Biochemist: This site on the phage portal protein mixes greasy side chains with charged and polar ones. How does a 65-residue minibinder cover the former without stranding the latter away from water?

The target sequence is: MVKVVGGFLKELSEAYTSLNAKRFMDLMYFPNTDEGNLDKETMTKAMEAEFKISRMIEAKVVFKIEPAKDKNAIIEDENEVVIRKGTIIQKTTFDPELVKSLIKKETDLEVLKMLGYILAHNPDGIFEKSSIISEDIDAAVSPIQLKRVDKRWKMVAF

The starting binder is: MKLKKFIEKLSKYFEFFSEFLVGFLKSVEEIINLMKKYGEETGDKEFAEEFIDLLKKLEKKKKKK

Predicted complex (target, then binder):
Amino acid sequence: MVKVVGGFLKELSEAYTSLNAKRFMDLMYFPNTDEGNLDKETMTKAMEAEFKISRMIEAKVVFKIEPAKDKNAIIEDENEVVIRKGTIIQKTTFDPELVKSLIKKETDLEVLKMLGYILAHNPDGIFEKSSIISEDIDAAVSPIQLKRVDKRWKMVAF
Amino acid sequence: MKLKKFIEKLSKYFEFFSEFLVGFLKSVEEIINLMKKYGEETGDKEFAEEFIDLLKKLEKKKKKK
Repeated sequence: MVKVVGGFLKELSEAYTSLNAKRFMDLMYFPNTDEGNLDKETMTKAMEAEFKISRMIEAKVVFKIEPAKDKNAIIEDENEVVIRKGTIIQKTTFDPELVKSLIKKETDLEVLKMLGYILAHNPDGIFEKSSIISEDIDAAVSPIQLKRVDKRWKMVAF
Repeated sequence: MKLKKFIEKLSKYFEFFSEFLVGFLKSVEEIINLMKKYGEETGDKEFAEEFIDLLKKLEKKKKKK
């Protein structure tokens, strides 16, 4: 039902906006195999690193998946949902002067590289990106799959 | 080797959520070039040079470990 998809996408957005890696990764599906478990561990560490940086620079983040309003944009049954058409909206803002002050005190090479990259690419402290979800456009994001696992909805993380 | 390869495998996934981790994949030389451009475009060349000096110092320190 459209209601289930809306509830899940709202929770996904809130988990991301809260910069909470565990909360966000708890919404992701990985197979219960050696490879799936390793992929989950690796992505959790990557998300923890990203959110640590976002928290350090006091970023305000918006992340939304907005399915298209078309009748066939969402295909769902009891245990699976596919979002075939829509938009992913990302907006992040931060204070470049805070980033500069953090850079002057940083002692970890990899953190310094990330802070420098963020500042150099976003000198005004604004990042905005919209992506199209479609199966018909080469440059688009592929359809998003949700799976129901143990009465909970999760997004397939491939 | 393993970690970098896994991050590259997942890079298109991260393009949906963040570009912040892209800096992790960049070499020190690439970050230096970006900061030089930042200094020229914004006019803050003093900060850019301070950043570059710091980055080079930390790279040198890491190589000795």

Structural biologist: It needs to match nonpolar surface with nonpolar surface and give buried polar groups a partner. Every structure and binding effect we discuss is computed, not measured. Each variant is compared with the reference, meaning the best design so far.

Biochemist: What does E19M do, in the binder's second helix?

Structural biologist: It is predicted to be neutral. Methionine rests against target F127 just as glutamate does, suggesting that this contact needs no charge. Some contacts elsewhere drop out, including binder K9's salt bridge to target E35. The starting design remains the reference.

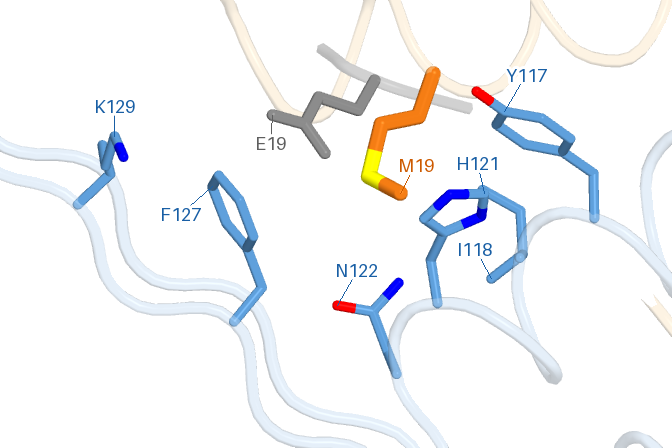
E19M beside target Y117, H121 and F127, with the old side chain gray, the new one orange and target residues blue. Here and below, any dashes link polar atoms that lie close in one sampled model; the text follows the consensus of the predictions, so the two can differ.

Biochemist: And L55V, in the fourth helix?

Structural biologist: Predicted binding is essentially unchanged, so leucine stays. It reaches target L109 and L112, whereas the shorter valine keeps only L112. That smaller footprint appears tolerable.

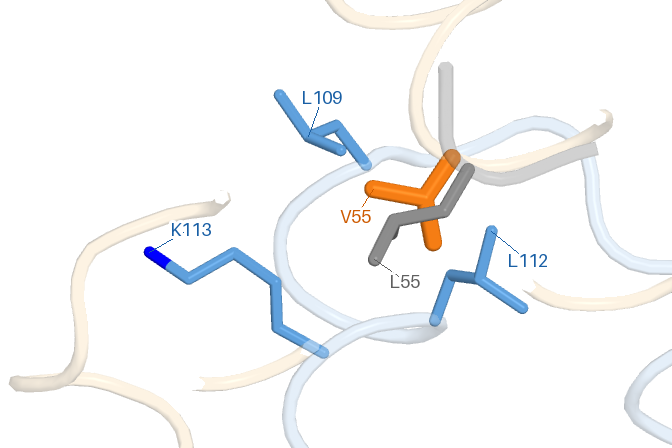
L55V with target L109, L112 and K113.

Biochemist: F17T puts a small polar residue in place of a ring in the second helix. How does it fare?

Structural biologist: The edit is computed to be favorable, and this variant becomes the reference. Phenylalanine lies against target Y16, F24 and F63, with backbone hydrogen bonds to Y16 and Q90. Threonine instead hydrogen-bonds to target Y16 and E50 and touches A46. Its hydroxyl may suit those polar neighbors, though the pose also shifts, bringing binder Y13 against target V141, I144 and M155.

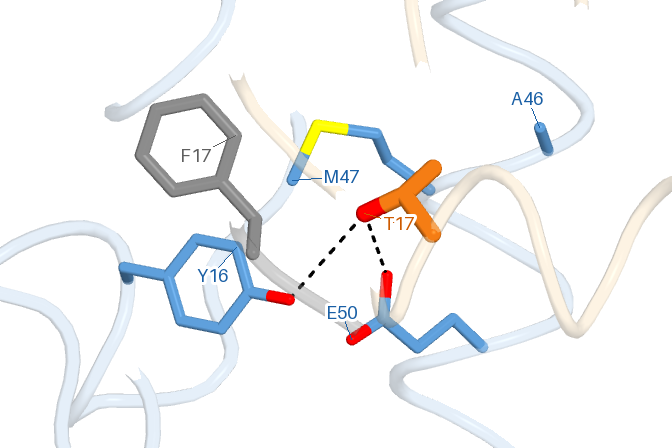
F17T with target Y16, A46, M47 and E50, the old binder superimposed on the new pose.

Biochemist: What about Y13Q, in the loop after the first helix?

Structural biologist: Predicted binding is reduced, and tyrosine is retained. Its ring nestles against target V141, I144, M155 and F158, while glutamine only grazes V141 and A157. A flexible amide probably cannot cover this hydrophobic patch as a broad ring can.

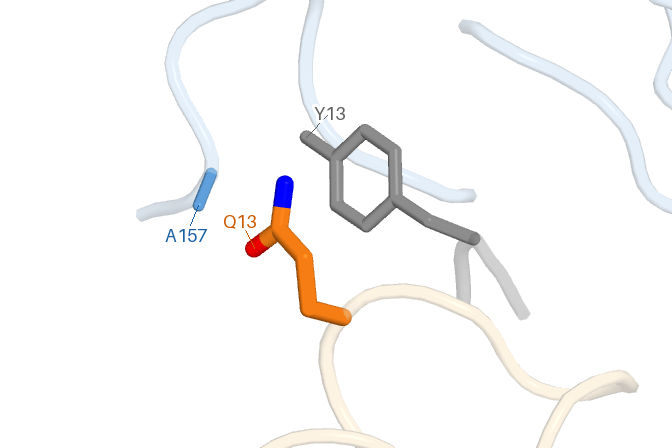
Y13Q near target A157, with the old binder overlaid on the new pose.

Biochemist: What happens with K12G, in the same loop?

Structural biologist: It is predicted to be beneficial and joins F17T in the reference. Lysine only skims target I88, S131 and V141, but glycine makes a backbone hydrogen bond to S131. Binder K9 also gains salt bridges to target E35 and D39. Glycine's conformational freedom plausibly lets the loop settle against the target strand.

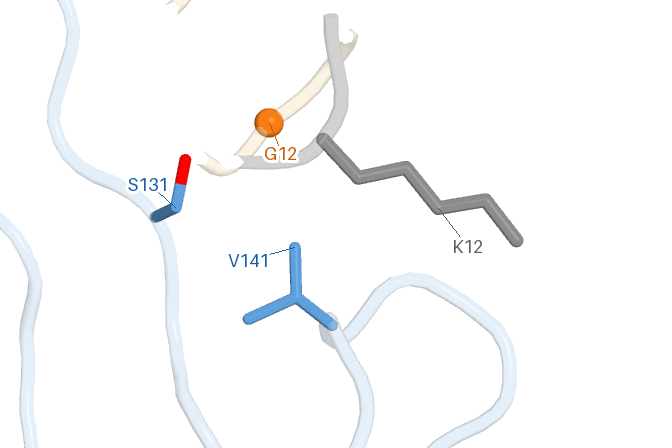
K12G beside target S131 and V141.

Biochemist: How does E59D compare, in the fourth helix?

Structural biologist: It is computed to make little difference and is not adopted. Either acid merely brushes target L109, so shortening the side chain has little contact to alter.

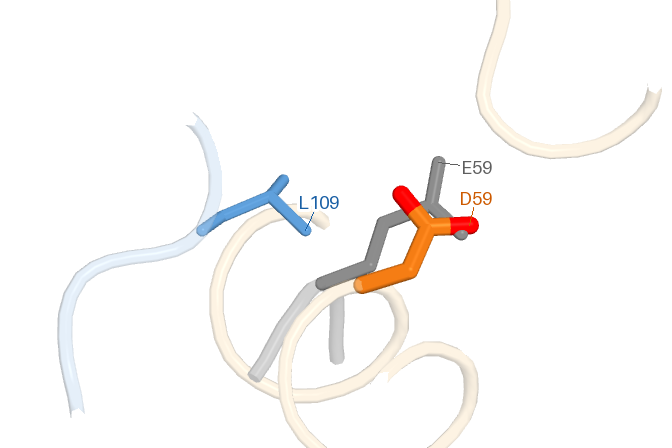
E59D near target L109.

Biochemist: And E15P, at the start of the second helix?

Structural biologist: Predicted binding holds about level, so glutamate stays. Proline keeps the contacts with target F127 and K129 but lacks the backbone hydrogen bond to Q90. Binder K9's salt bridges also disappear, while new packing, including binder Y13 against target M155, may compensate. Proline is often tolerated in a helix's first turn.

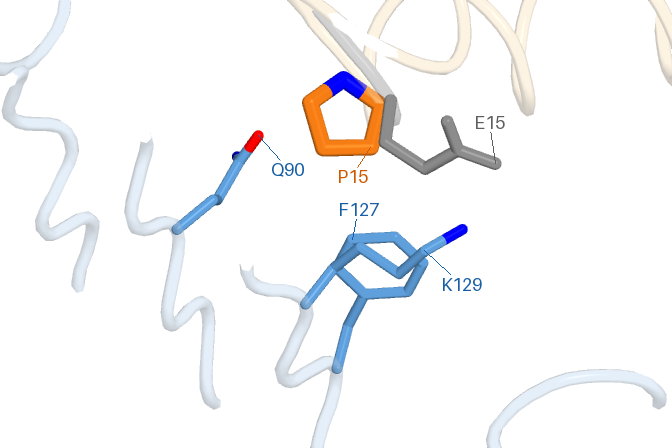
E15P with target Q90, F127 and K129.

Biochemist: V28D places an acid in the third helix. What follows?

Structural biologist: The predicted effect is neutral, and the reference stands. Valine scarcely reaches target L109 and K113, whereas aspartate forms a salt bridge with K113. The cost of drawing those charges out of water may cancel their attraction.

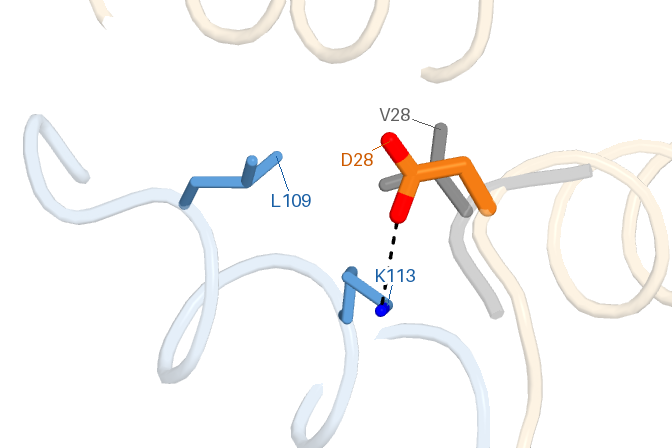
V28D beside target L109 and K113.

Biochemist: Back in the loop, what does Y13K do?

Structural biologist: It is computed to be strongly unfavorable, so tyrosine stays. In the current reference, tyrosine packs against target V141, I144 and F158, hydrogen-bonds to the backbone of S142, and uses its own backbone to bond with Q90. Lysine has only a glancing contact with target A157, and binder G12 loses its bond to target S131. As with glutamine, losing the ring seems costly, and a charge is probably ill suited to this nonpolar patch.

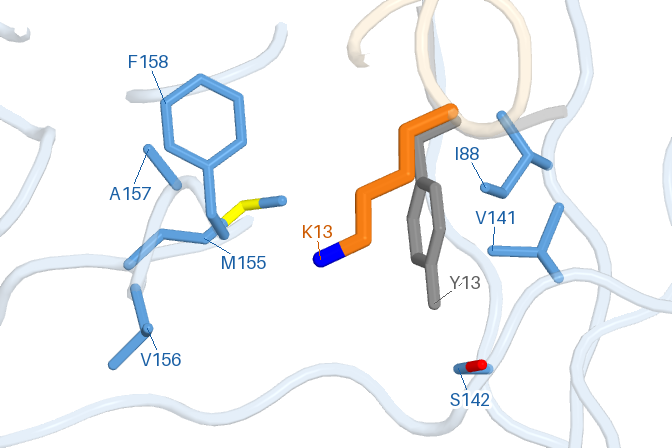
Y13K with target V141, S142, M155, A157 and F158.

Biochemist: What about V22L, in the second helix?

Structural biologist: Predicted binding is about the same, and valine remains. Both residues sit at the fringe of target Y117, so the extra carbon finds no new packing.

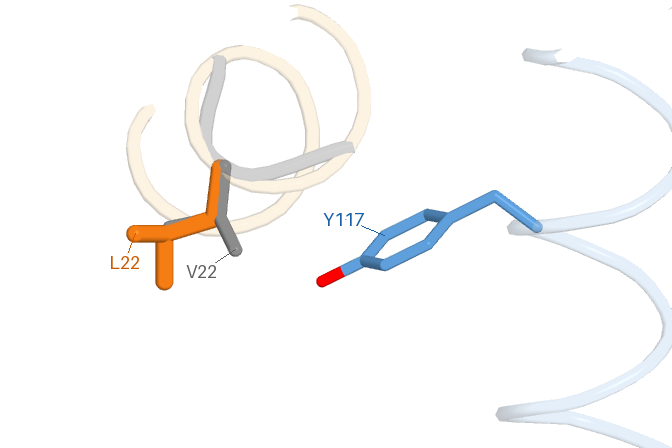
V22L near target Y117.

Biochemist: How does L54Y fare in the fourth helix?

Structural biologist: This variant is predicted to be neutral and is set aside. Tyrosine preserves leucine's contact with target L112, adds packing against E106 and hydrogen-bonds to that residue's backbone. The added contacts do not explain why the result stays level.

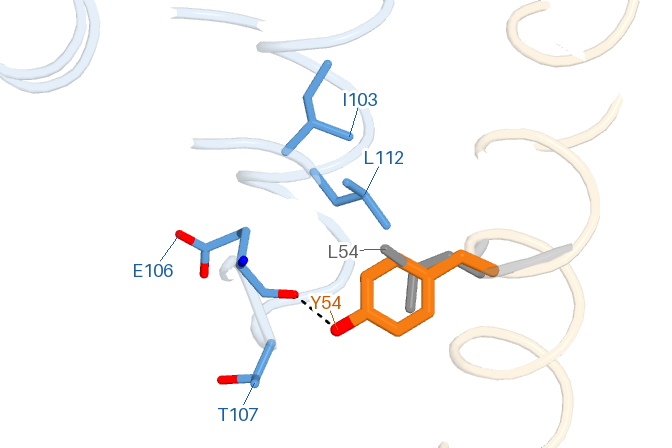
L54Y with target I103, E106, T107 and L112.

Biochemist: D44R reverses a charge in the loop before the fourth helix. What is the result?

Structural biologist: There is no appreciable change in predicted binding, and the reference keeps aspartate. Its salt bridge with target K100 gives way to a positive charge close to that lysine. Perhaps water screens the pair enough that neither attraction nor repulsion counts for much.

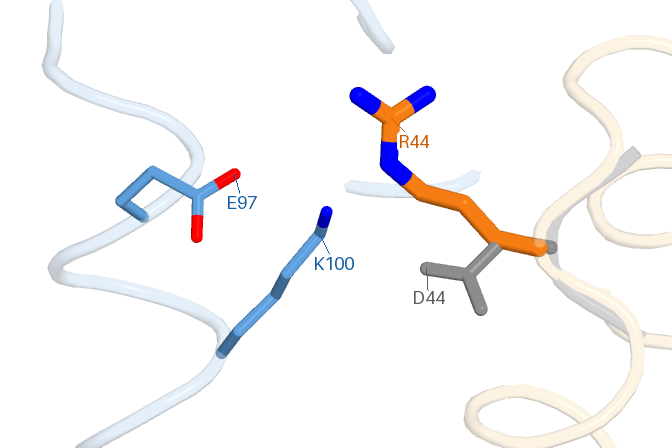
D44R near target E97 and K100.

Biochemist: And D44K?

Structural biologist: That is also computed to be neutral and is not carried forward. Lysine likewise trades the salt bridge for like charges side by side, while packing against target K100. Together, these variants suggest that the bridge is dispensable.

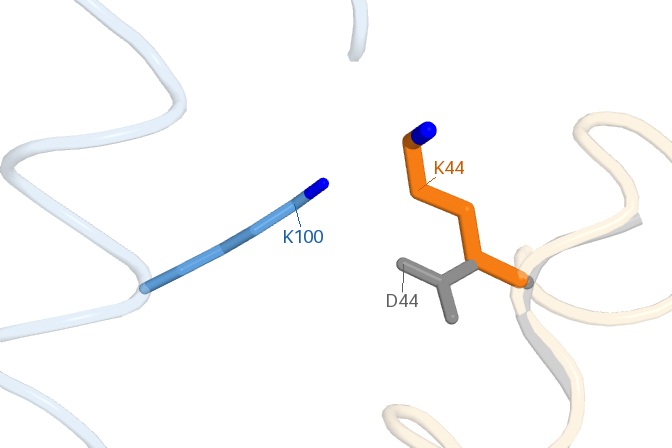
D44K beside target K100.

Biochemist: What does V22I do in the second helix?

Structural biologist: It leaves predicted binding effectively unchanged, so valine stays. Isoleucine, like valine and leucine, hardly meets target Y117. The shape of an aliphatic side chain seems to matter little here.

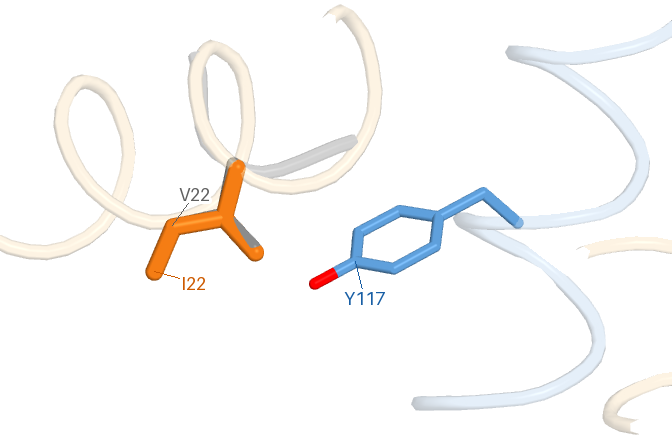
V22I near target Y117.

Biochemist: How about F16R, in that same helix?

Structural biologist: The edit is predicted to be neutral, leaving the reference as it is. Phenylalanine lies against target E50, T92 and F127. Arginine keeps E50 and F127 and adds a backbone hydrogen bond to target Q90. Its long chain and flat, positive tip may stand in for the ring between an acid and an aromatic residue.

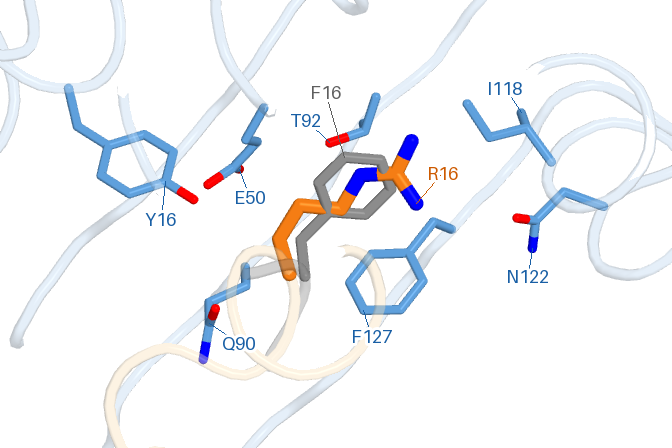
F16R with target E50, Q90, T92 and F127.

Biochemist: And F16Y?

Structural biologist: Computed binding is again about equal, and phenylalanine is kept. Tyrosine preserves the packing against target E50, T92 and F127 and gains a backbone hydrogen bond to Q90. There appears to be room for the hydroxyl, but no clear reward.

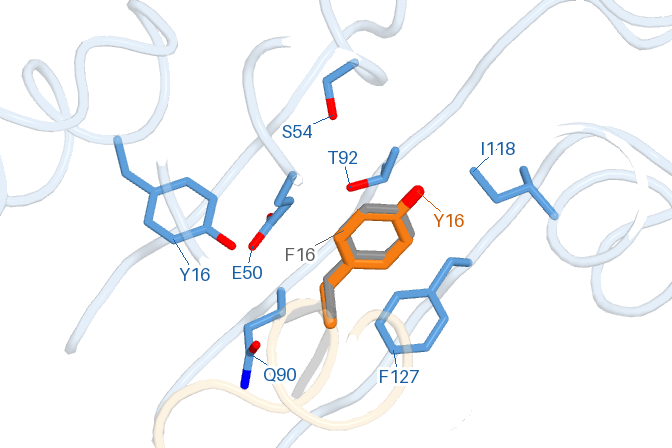
F16Y among target E50, Q90, T92 and F127.

Biochemist: What comes of L55Y, in the fourth helix?

Structural biologist: It is computed to be neutral, so leucine remains. Tyrosine meets target L109, L112 and K113, as leucine does in the current reference. With valine tolerated earlier, this position seems to accept a range of sizes.

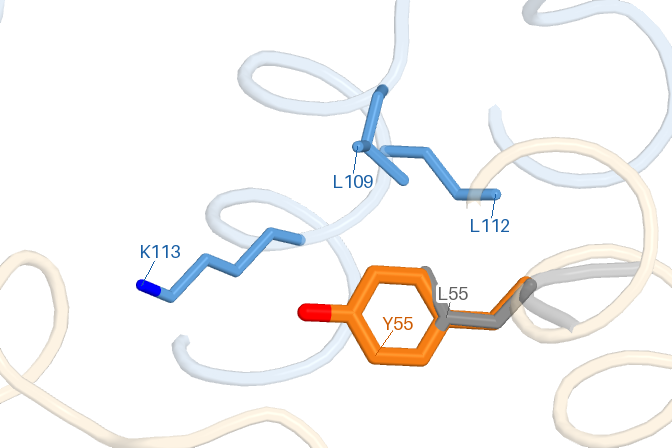
L55Y beside target L109, L112 and K113.

Biochemist: What about F16E, in the second helix?

Structural biologist: It is predicted to be highly deleterious and is rejected. The packing against target E50, T92 and F127 vanishes, leaving glutamate only a faint touch on Q90. The pose shifts, and binder K9 and G12 lose their salt bridges and hydrogen bond, respectively. Since arginine is tolerated, loss of the ring alone is an unlikely cause. Repulsion from target E50, with less surface for packing, fits better.

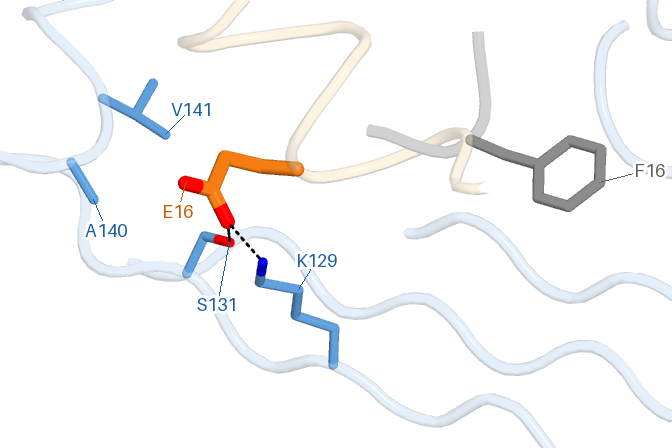
F16E with target K129, S131, A140 and V141, the old binder superimposed on the new pose.

Biochemist: Which design comes out best overall?

Structural biologist: The one carrying F17T and K12G. Its predicted binding is greatly improved over the start, and its interface is modelled with confidence.

Its sequence is: MKLKKFIEKLSGYFEFTSEFLVGFLKSVEEIINLMKKYGEETGDKEFAEEFIDLLKKLEKKKKKK

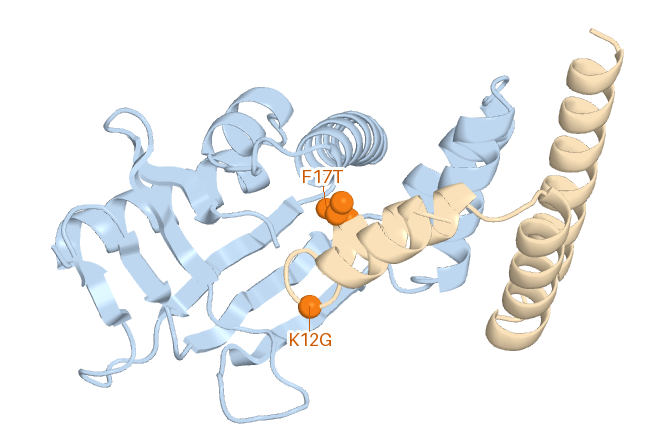
The whole final complex, with the target pale blue, the binder pale orange and the edits K12G and F17T marked by orange spheres.

Biochemist: So what does this target want from a binder?

Structural biologist: The predictions are most sensitive to the binder's first loop and the start of its second helix. They favor glycine at 12, whose backbone bonds to target S131, and tyrosine at 13, covering target V141, I144 and F158. At 16 they accept phenylalanine, tyrosine or arginine against target E50 and F127. At 17 they prefer threonine, which hydrogen-bonds to target Y16 and E50, over phenylalanine.

The modelled interface also rests on binder F14 among target Y16, F24 and F63, and on binder F47, F51 and L58 along the target surface around I103 and L112. Large hydrophobic side chains look suitable there, although no variant tests them.

The predictions argue against glutamine or lysine at binder position 13 and glutamate at 16. They show little return from the edits tried at 15, 19, 22, 28, 44, 54, 55 and 59, even where a new salt bridge or hydrogen bond appears.